# Changing a minibinder against a Nitrososphaeraceae universal stress protein

The target was a universal stress protein from Nitrososphaeraceae, possibly one domain of the full protein, and the binder was a 64-residue minibinder.

Target sequence: MTGAEAPSFTKILVPLDGSPVSRKAAKYAIHLARVENAKLVLMHVIEDVKQGGAIGLQAKYGNVRLVEGFKKARTKAAEKWIEEIKSQADKAGVKTASEIVPDDGTSEVGMITSYAKKNDVDLIVMGKRGQSKFRQLLVGSVTNAVLNHAPCPVLVVR

Starting design: EQLFYLKIKELKDSYEFIIIDEKGKVVRHRISKKDKNKPYKVTLSGTTFTLMLRKNGNPVIEID

Predicted structure:
């Protein structure tokens, strides 16, 4: 019997922020991509420095060299932990791409949901922000917004 | 630790969630497309999953 349908997922997107819960979400996504023979996309959106504390203040006053140094350091750190996760996916035999999306003033949620729509992503796997005191699907602000706007199903990993 | 195989099938008036453990045990749960923002819990092999259709109709699975 070929009651096994076509794979439910062919392209899985994992937004990553380097946190332990996002790494756990990535491990689960690698598992699903392997068993579904799906392509995995690892994505990190570089945050707009204008919205961040002390560095945001430096940007407001036009301290371009300091702001660019901060952006470069964040990009380099993201490349490192994305490569660690990509290596795990490669060892599992999963076809994997990575996307580090630069800050262009668009919200992180918008970048995730727009990418998913444009690239025919059929599952987003995200970490919950570890706030377990709520009993419903209460998640961090980014995850909750993605749940409300995603063009496809979402798997939330605690 | 324990991993699960997940499938989501879109039907005419519902979504069917299919959860399969590493030993092949299966739980199936269907949510009507009219039942938005209503969480349903299922358990398989000691792991609880929360299933829901969000307000926009998209399926969500949370693994506890």
């Amino acid at each position: 019997m070929t009651g096994a349908e076509a794979p439910s997922f062919t392209k899985i997107l994992v937004p990553l922020d380097g946190s332990p819960v996002s790494r756990k979400a990535a491990k689960y996504a690698i598992h699903l991509a392997r068993v579904e023979n799906a392509k995995l996309v690892l994505m990190h959106v570089i945050e707009d420095v204008k919205q961040g504390g002390a560095i945001g203040l430096q940007a407001k006053y036009g301290n371009v060299r300091l702001v660019e140094g901060f952006k470069k350091a964040r990009t380099k750190a993201a490349e490192k932990w994305i490569e660690e996760i990509k290596s795990q996916a490669d060892k599992a035999g999963v076809k994997t791409a990575s996307e580090i999306v630069p800050d262009d003033g668009t919200s992180e949620v918008g970048m995730i949901t727009s990418y998913a729509k444009k690239n025919d992503v059929d599952l987003i796997v995200m970490g919950k922000r570890g706030q377990s005191k709520f009993r419903q699907l209460l998640v961090g602000s980014v995850t909750n917004a993605v749940l409300n706007h995603a063009p496809c199903p979402v798997l939330v990993v605690r | 630790e324990q991993l699960f195989y997940l499938k989501i099938k879109e039907l005419k008036d519902s979504y069917e969630f299919i959860i399969i453990d590493e030993k092949g045990k299966v739980v199936r749960h269907r949510i009507s497309k009219k039942d938005k923002n209503k969480p349903y819990k299922v358990t398989l092999s000691g792991t609880t999953f929360t299933l829901m259709l969000r307000k926009n109709g998209n399926p969500v699975i949370e693994i506890d």

All structures and binding outcomes here were computed, not measured in experiments.

The starting design laid its last strand alongside a target strand, with binder Pro59, Ile61 and Ile63 making backbone hydrogen bonds to target Val154 and Val156. Just before that stretch, binder Arg54, Asn56 and Asn58 met the helix end and loop running from target Asn144 to Cys152. Just after it, the acidic tail reached target Arg158. Binder residues 3 to 6 rested against the target helix bearing Tyr28, His31, Leu32 and Val35, while binder Ile8 touched target Pro153.

Each new design was built from the best design so far and compared with it.

## Design 1: S32D

For binding to the target, S32D was predicted to be inconsequential. Binder position 32 lay in the third strand, where neither serine nor aspartate made steady contact with the target, so the added charge had no evident partner. The starting design remained the best so far.

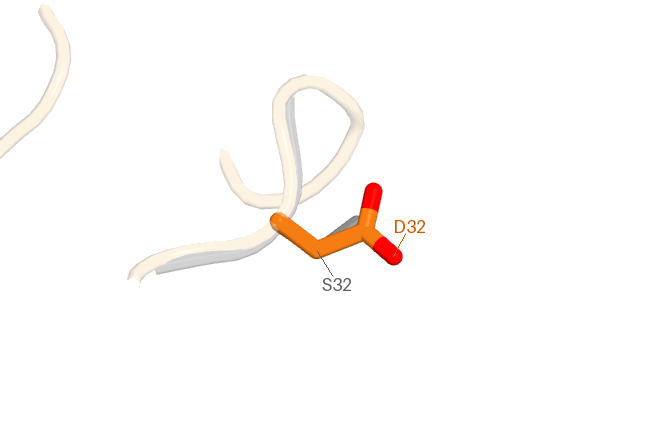
S32D, with no target residue near enough to draw; close-ups show the old side chain in gray, the new one in orange and target residues in blue. Dashes in these pictures mark polar contacts in a single prediction; the text goes by what most predictions agree on, which may be fewer bonds.

## Design 2: N58S

When N58S was put into the binder, predicted affinity fell sharply. Binder Asn58, in the last strand, had hydrogen-bonded to the backbone of target Ala150 and Cys152 and packed against Cys152. Serine kept only the Ala150 bond, probably being too short to span this loop. Binder Lys9 also lost its salt bridge to target Glu5, and binder Arg54 its bond to target Asn144. The change was dropped.

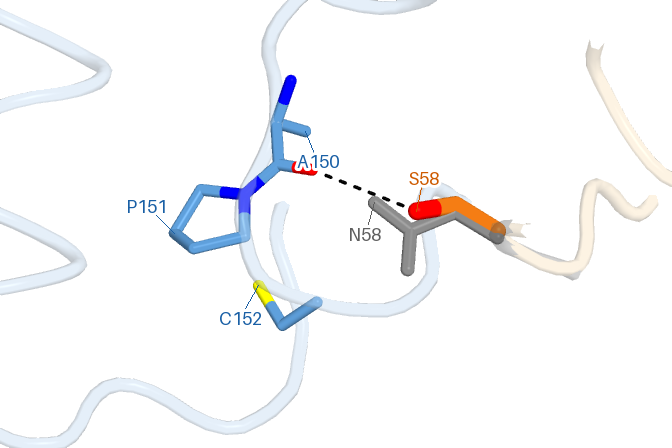
N58S beside target Ala150, Pro151 and Cys152.

## Design 3: I8T

Within the binder, the I8T change greatly decreased predicted affinity. Binder Ile8, in the first strand, had rested on target Pro153; with threonine, the binder could not be placed reliably. Threonine is branched like isoleucine but smaller and polar, which suggests that this spot needed more hydrocarbon surface. Isoleucine stayed.

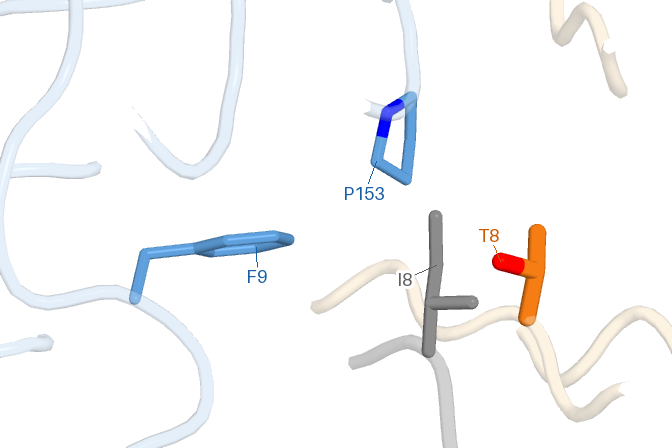
I8T near target Phe9 and Pro153.

## Design 4: I8K/I63L

With I8K/I63L, predicted binding weakened greatly, and no dependable arrangement of the complex emerged. Lysine put a charge where binder Ile8 had met target Pro153. Leucine altered the branching at binder position 63, which had packed against target Tyr28 and Leu155. The failure of threonine casts suspicion on position 8, but either change could have been responsible. Neither was kept.

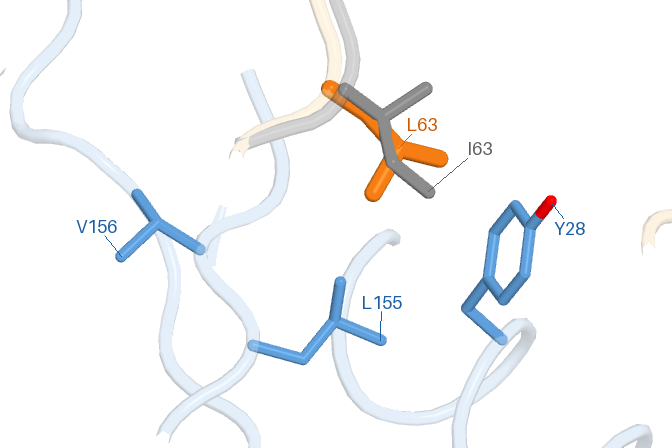
I63L, overlaid on the earlier design's pose, with target Tyr28, Leu155 and Val156.

## Design 5: K7H/V60Y

For binding to the target, K7H/V60Y was predicted to be very harmful, leaving the binder's position uncertain. Binder Lys7 had touched target Ser8, and binder Val60, within the pairing strand, had touched target Leu147. A bulky tyrosine may have crowded that strand, though its effect could not be separated from the histidine's. Both were discarded.

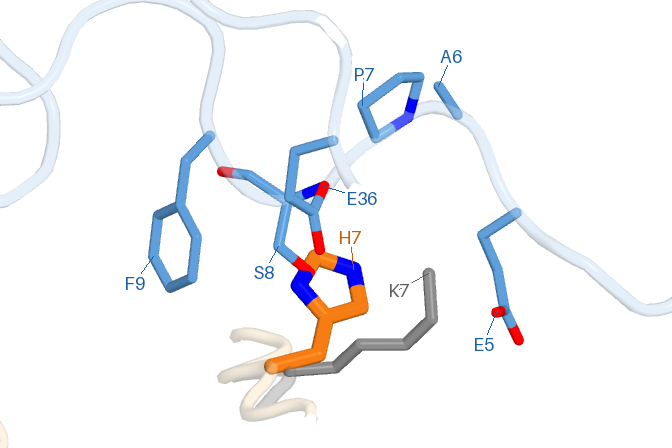
K7H, overlaid on the earlier design's pose, with target Glu5 to Phe9 and Glu36.

## Design 6: R30L/D64N

When R30L/D64N was put into the binder, predicted affinity rose. Binder position 30, in the third strand, had no lasting target contact before or after. At the binder's tip, Asp64 had formed a salt bridge with target Arg158; asparagine made a hydrogen bond instead and still lay against it. That salt bridge was evidently dispensable, but the contacts did not show which change helped. Both were carried forward in the new best design so far.

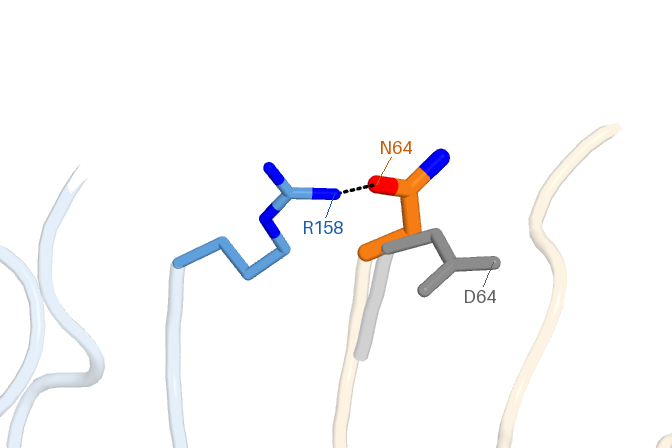
D64N beside target Arg158.

## Design 7: L3I

Within the binder, the L3I change decreased predicted affinity. Binder Leu3, in the opening loop, had lain against target Tyr28 and His31, whereas isoleucine reached only His31. The backbone of binder Phe4 also lost its hydrogen bond to Tyr28. New contacts, from binder Arg28 to target Glu5 and binder Glu62 to target Arg158, did not compensate. Branching closer to the backbone may have shifted the loop unfavorably, and leucine was retained.

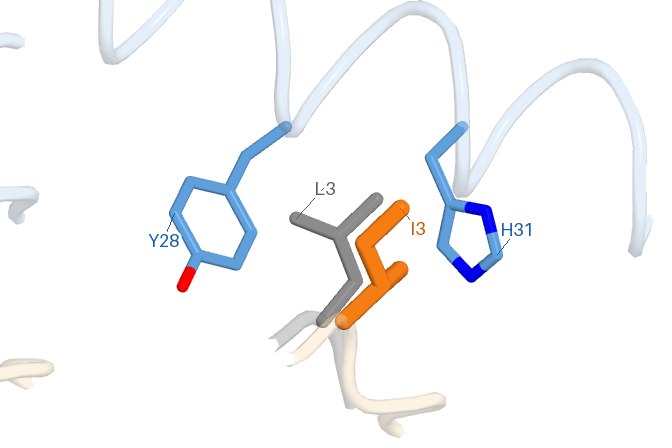
L3I next to target Tyr28 and His31.

## Design 8: N58Q

With N58Q, predicted binding improved. In the best design so far, binder Asn58 had packed against target Cys152 and hydrogen-bonded to its backbone. Glutamine, one methylene longer, gave up that bond but lay against both Pro151 and Cys152. Together with the serine result, this suggested that covering the loop mattered more than any particular hydrogen bond. This became the best design so far.

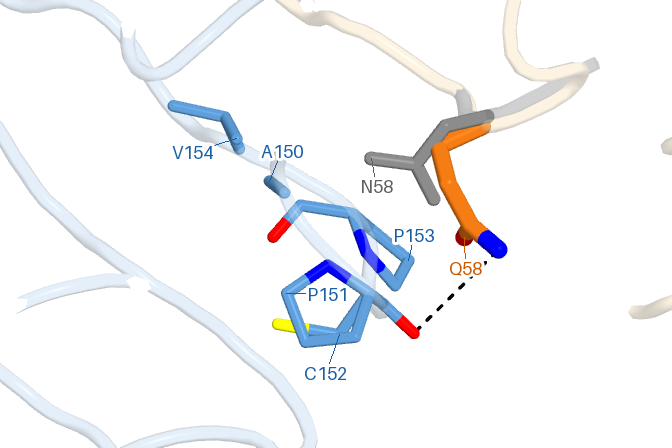
N58Q along the target segment from Ala150 to Val154.

## Design 9: N56D

For binding to the target, N56D was predicted to be severely harmful. Binder Asn56, in the loop before the last strand, had hydrogen-bonded to the backbone of target Ala150; the aspartate version had no trustworthy docked position. Aspartate has nearly the same shape, but carries a negative charge and cannot donate a hydrogen bond. It may have been repelled by the target's backbone carbonyl oxygens. Asparagine stayed.

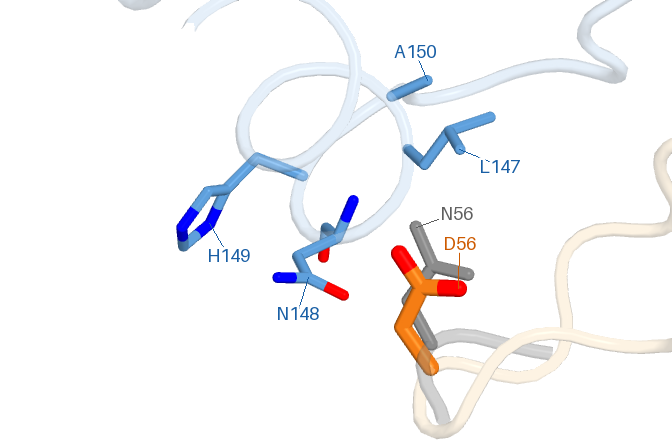
N56D, overlaid on the earlier design's pose, with target Leu147, Asn148, His149 and Ala150.

## Design 10: N64M

When N64M was put into the binder, predicted affinity held about level. By now binder Asn64 simply rested against target Arg158, and methionine did the same. This terminal position seemed indifferent to polarity, and the change was not adopted.

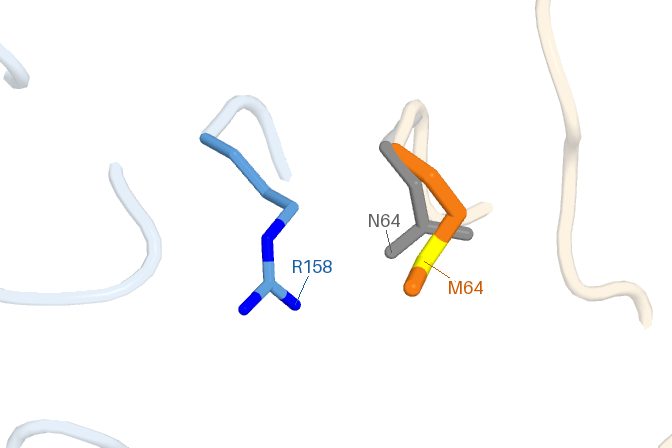
N64M beside target Arg158.

## Design 11: I63H

Within the binder, the I63H change cut predicted affinity steeply, and no convincing complex was found. Binder Ile63 had packed against target Tyr28 and Leu155 while its backbone paired with Val156. A flat, polar histidine probably suited that hydrophobic patch poorly, and may have unsettled the strand pairing too. It was rejected.

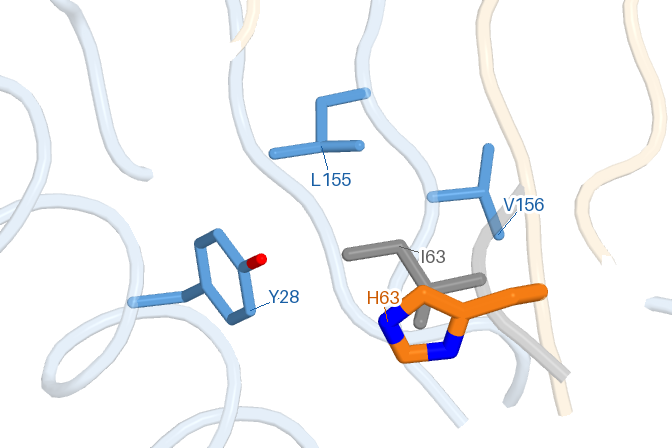
I63H, overlaid on the earlier design's pose, with target Tyr28, Leu155 and Val156.

## Design 12: L3K/F4Q

With L3K/F4Q, predicted binding held steady. Binder Leu3 and Phe4 had both contacted target Tyr28 and His31; their polar replacements made only backbone hydrogen bonds to His31. Binder Leu6 also left target Leu32. Possibly in compensation, binder Glu62 packed against target Arg158, and binder Ile63 gained a backbone bond to it. Losing the loop's Tyr28 contacts was thus tolerable here, so that loss alone may not explain L3I. The pair was not kept.

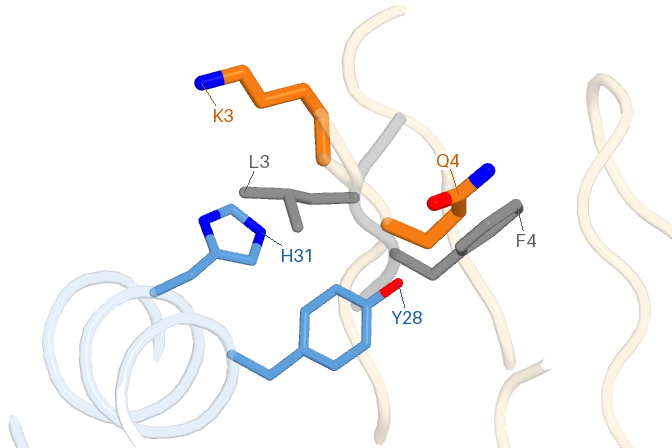
L3K/F4Q near target Tyr28 and His31.

## Design 13: Y5N

For binding to the target, Y5N was predicted to be beneficial. Binder Tyr5, in the first strand, had leaned on target His31 and Val35. The smaller asparagine kept the Val35 contact and hydrogen-bonded to His31. An amide may be a better partner than an aromatic ring for this polar part of the helix. The change was carried forward into a new best design so far.

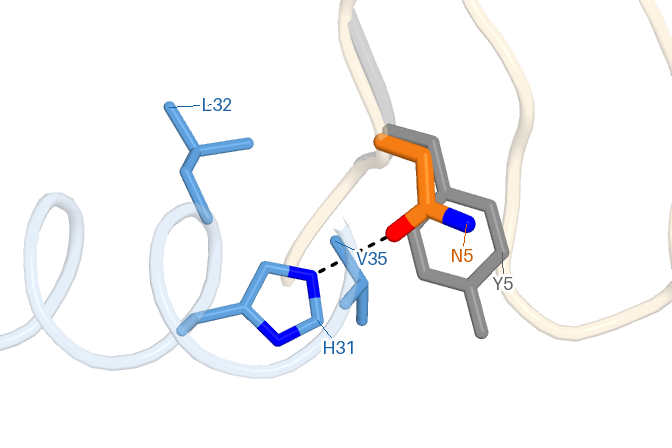
Y5N facing target His31, Leu32 and Val35.

## Design 14: N56T

When N56T was put into the binder, predicted affinity barely moved. Binder Asn56 had been bonding to the backbone of target Asn148 and Ala150, which threonine only grazed. Binder Gln58 gained a bond to the backbone of target Pro151, while binder Arg54 lost its bond to target Asn144. Since a neutral residue could forgo the bonds at position 56, charge became the likelier explanation for aspartate's failure. Asparagine was retained.

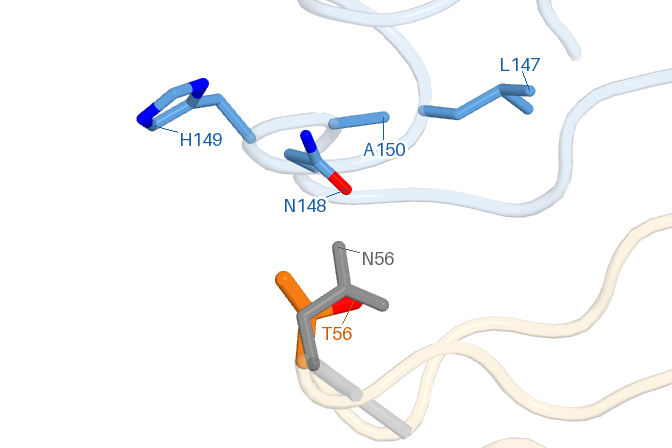
N56T beside target Leu147, Asn148, His149 and Ala150.

## Design 15: Q58N

Within the binder, the Q58N change did not appreciably alter predicted affinity. Restoring asparagine exchanged packing against target Pro151 for a hydrogen bond to the Ala150 backbone, while preserving contact with Cys152. Glutamine's earlier advantage did not reappear now that binder position 5 had changed, and the contacts did not explain why. Either amide seemed workable, and glutamine stayed.

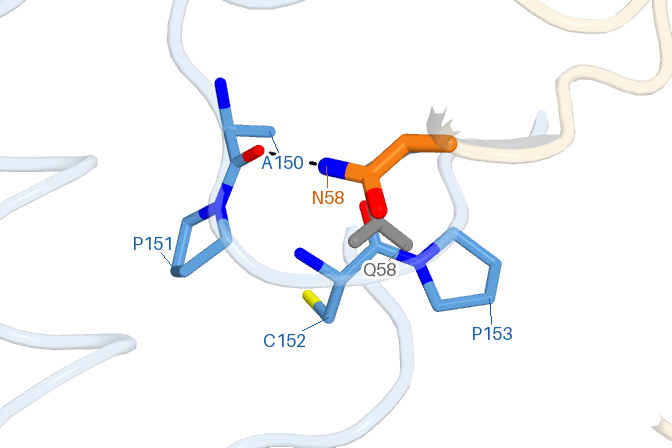
Q58N along target Ala150, Pro151, Cys152 and Pro153.

## Design 16: E62M

With E62M, predicted binding stayed much the same. Binder Glu62, in the pairing strand, had formed salt bridges with target Lys128 and Arg158 and packed against Lys128 and Val156. Methionine preserved only the packing. Surface salt bridges compete with water and often add little, so the side chain's length may have mattered more than its charge. The change was not adopted.

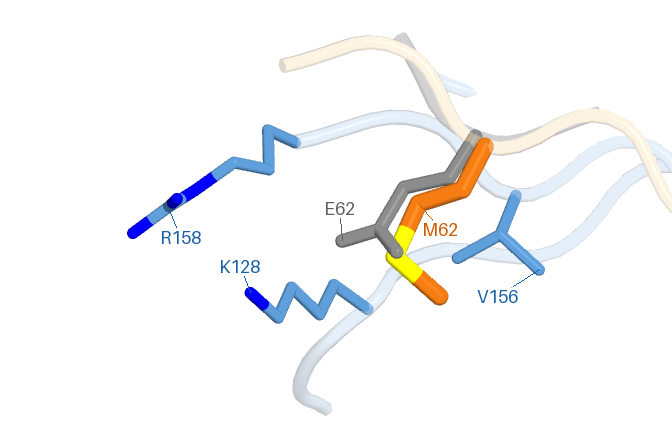
E62M among target Lys128, Val156 and Arg158.

## Design 17: I8L

For binding to the target, I8L was predicted to make little difference. Binder Ile8 by now touched both target Phe9 and Pro153, with a backbone hydrogen bond to Ser8, and leucine reproduced all of this. Set against threonine, the result suggested that hydrophobic bulk mattered more than exact branching. Isoleucine remained.

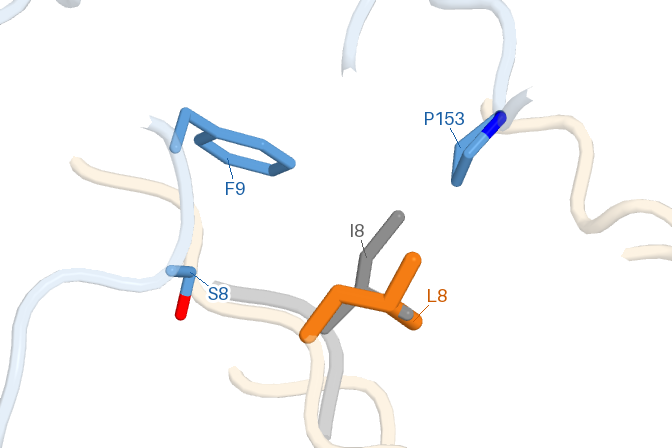
I8L with target Ser8, Phe9 and Pro153.

## Design 18: R54N/N56Y

When R54N/N56Y was put into the binder, predicted affinity was essentially unchanged. Binder Arg54, in the fifth strand, had hydrogen-bonded to target Asn144 and Asn148 and packed against Leu147; asparagine bonded only to the Leu147 backbone. Tyrosine at binder position 56 replaced bonds to the target backbone with packing against Asn148 and His149, and binder Asn64 lost touch with target Arg158. Gains and losses may have cancelled. Neither change was kept.

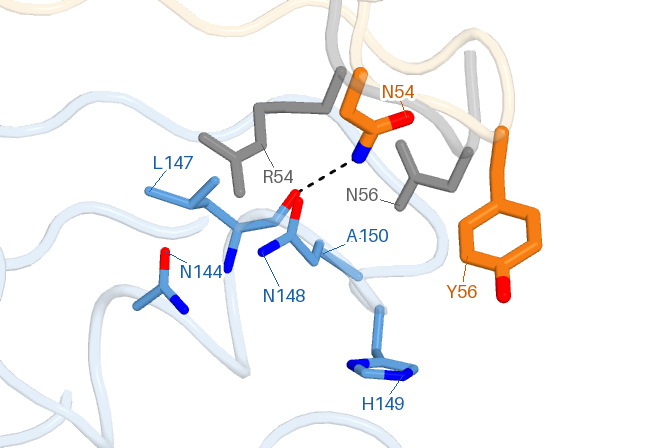
R54N/N56Y near target Asn144 and Leu147 to Ala150.

## The best design overall

Design 13 was the best overall, carrying Y5N/R30L/N58Q/D64N relative to the start. Its predicted binding was far better than the starting design's, and its interface was modelled with confidence.

Final design: EQLFNLKIKELKDSYEFIIIDEKGKVVRHLISKKDKNKPYKVTLSGTTFTLMLRKNGQPVIEIN

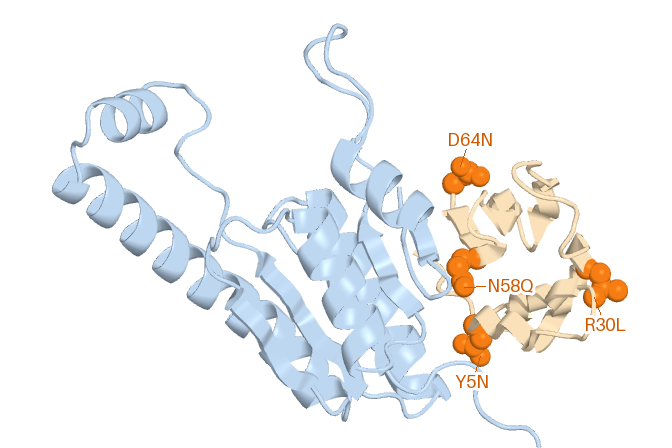
The whole final complex, with the target in pale blue, the binder in pale orange and side chains that differ from the start as orange spheres.

## What this target wants from a binder

The predictions favored a binder strand, positions 59 to 63, paired with target Val154 and Val156 and supported by hydrophobic side chains. Binder position 63 did best with isoleucine against target Tyr28 and Leu155, and position 8 with isoleucine or leucine against target Phe9 and Pro153. Binder Leu6, Pro59 and Ile61 also lined this interface but were never varied.

Around that core, the predictions favored neutral side chains: asparagine at binder position 5 for target His31, glutamine or asparagine at 58 to cover target Cys152, and an uncharged residue at 56. Salt bridges from binder positions 62 and 64 appeared optional, and position 54 tolerated asparagine alongside Tyr56.

The clearest things to avoid for predicted binding were threonine at binder position 8, histidine at 63, aspartate at 56 and serine at 58, with a smaller penalty for isoleucine at 3. I8K/I63L and K7H/V60Y also fared badly, though only their combined effects were seen.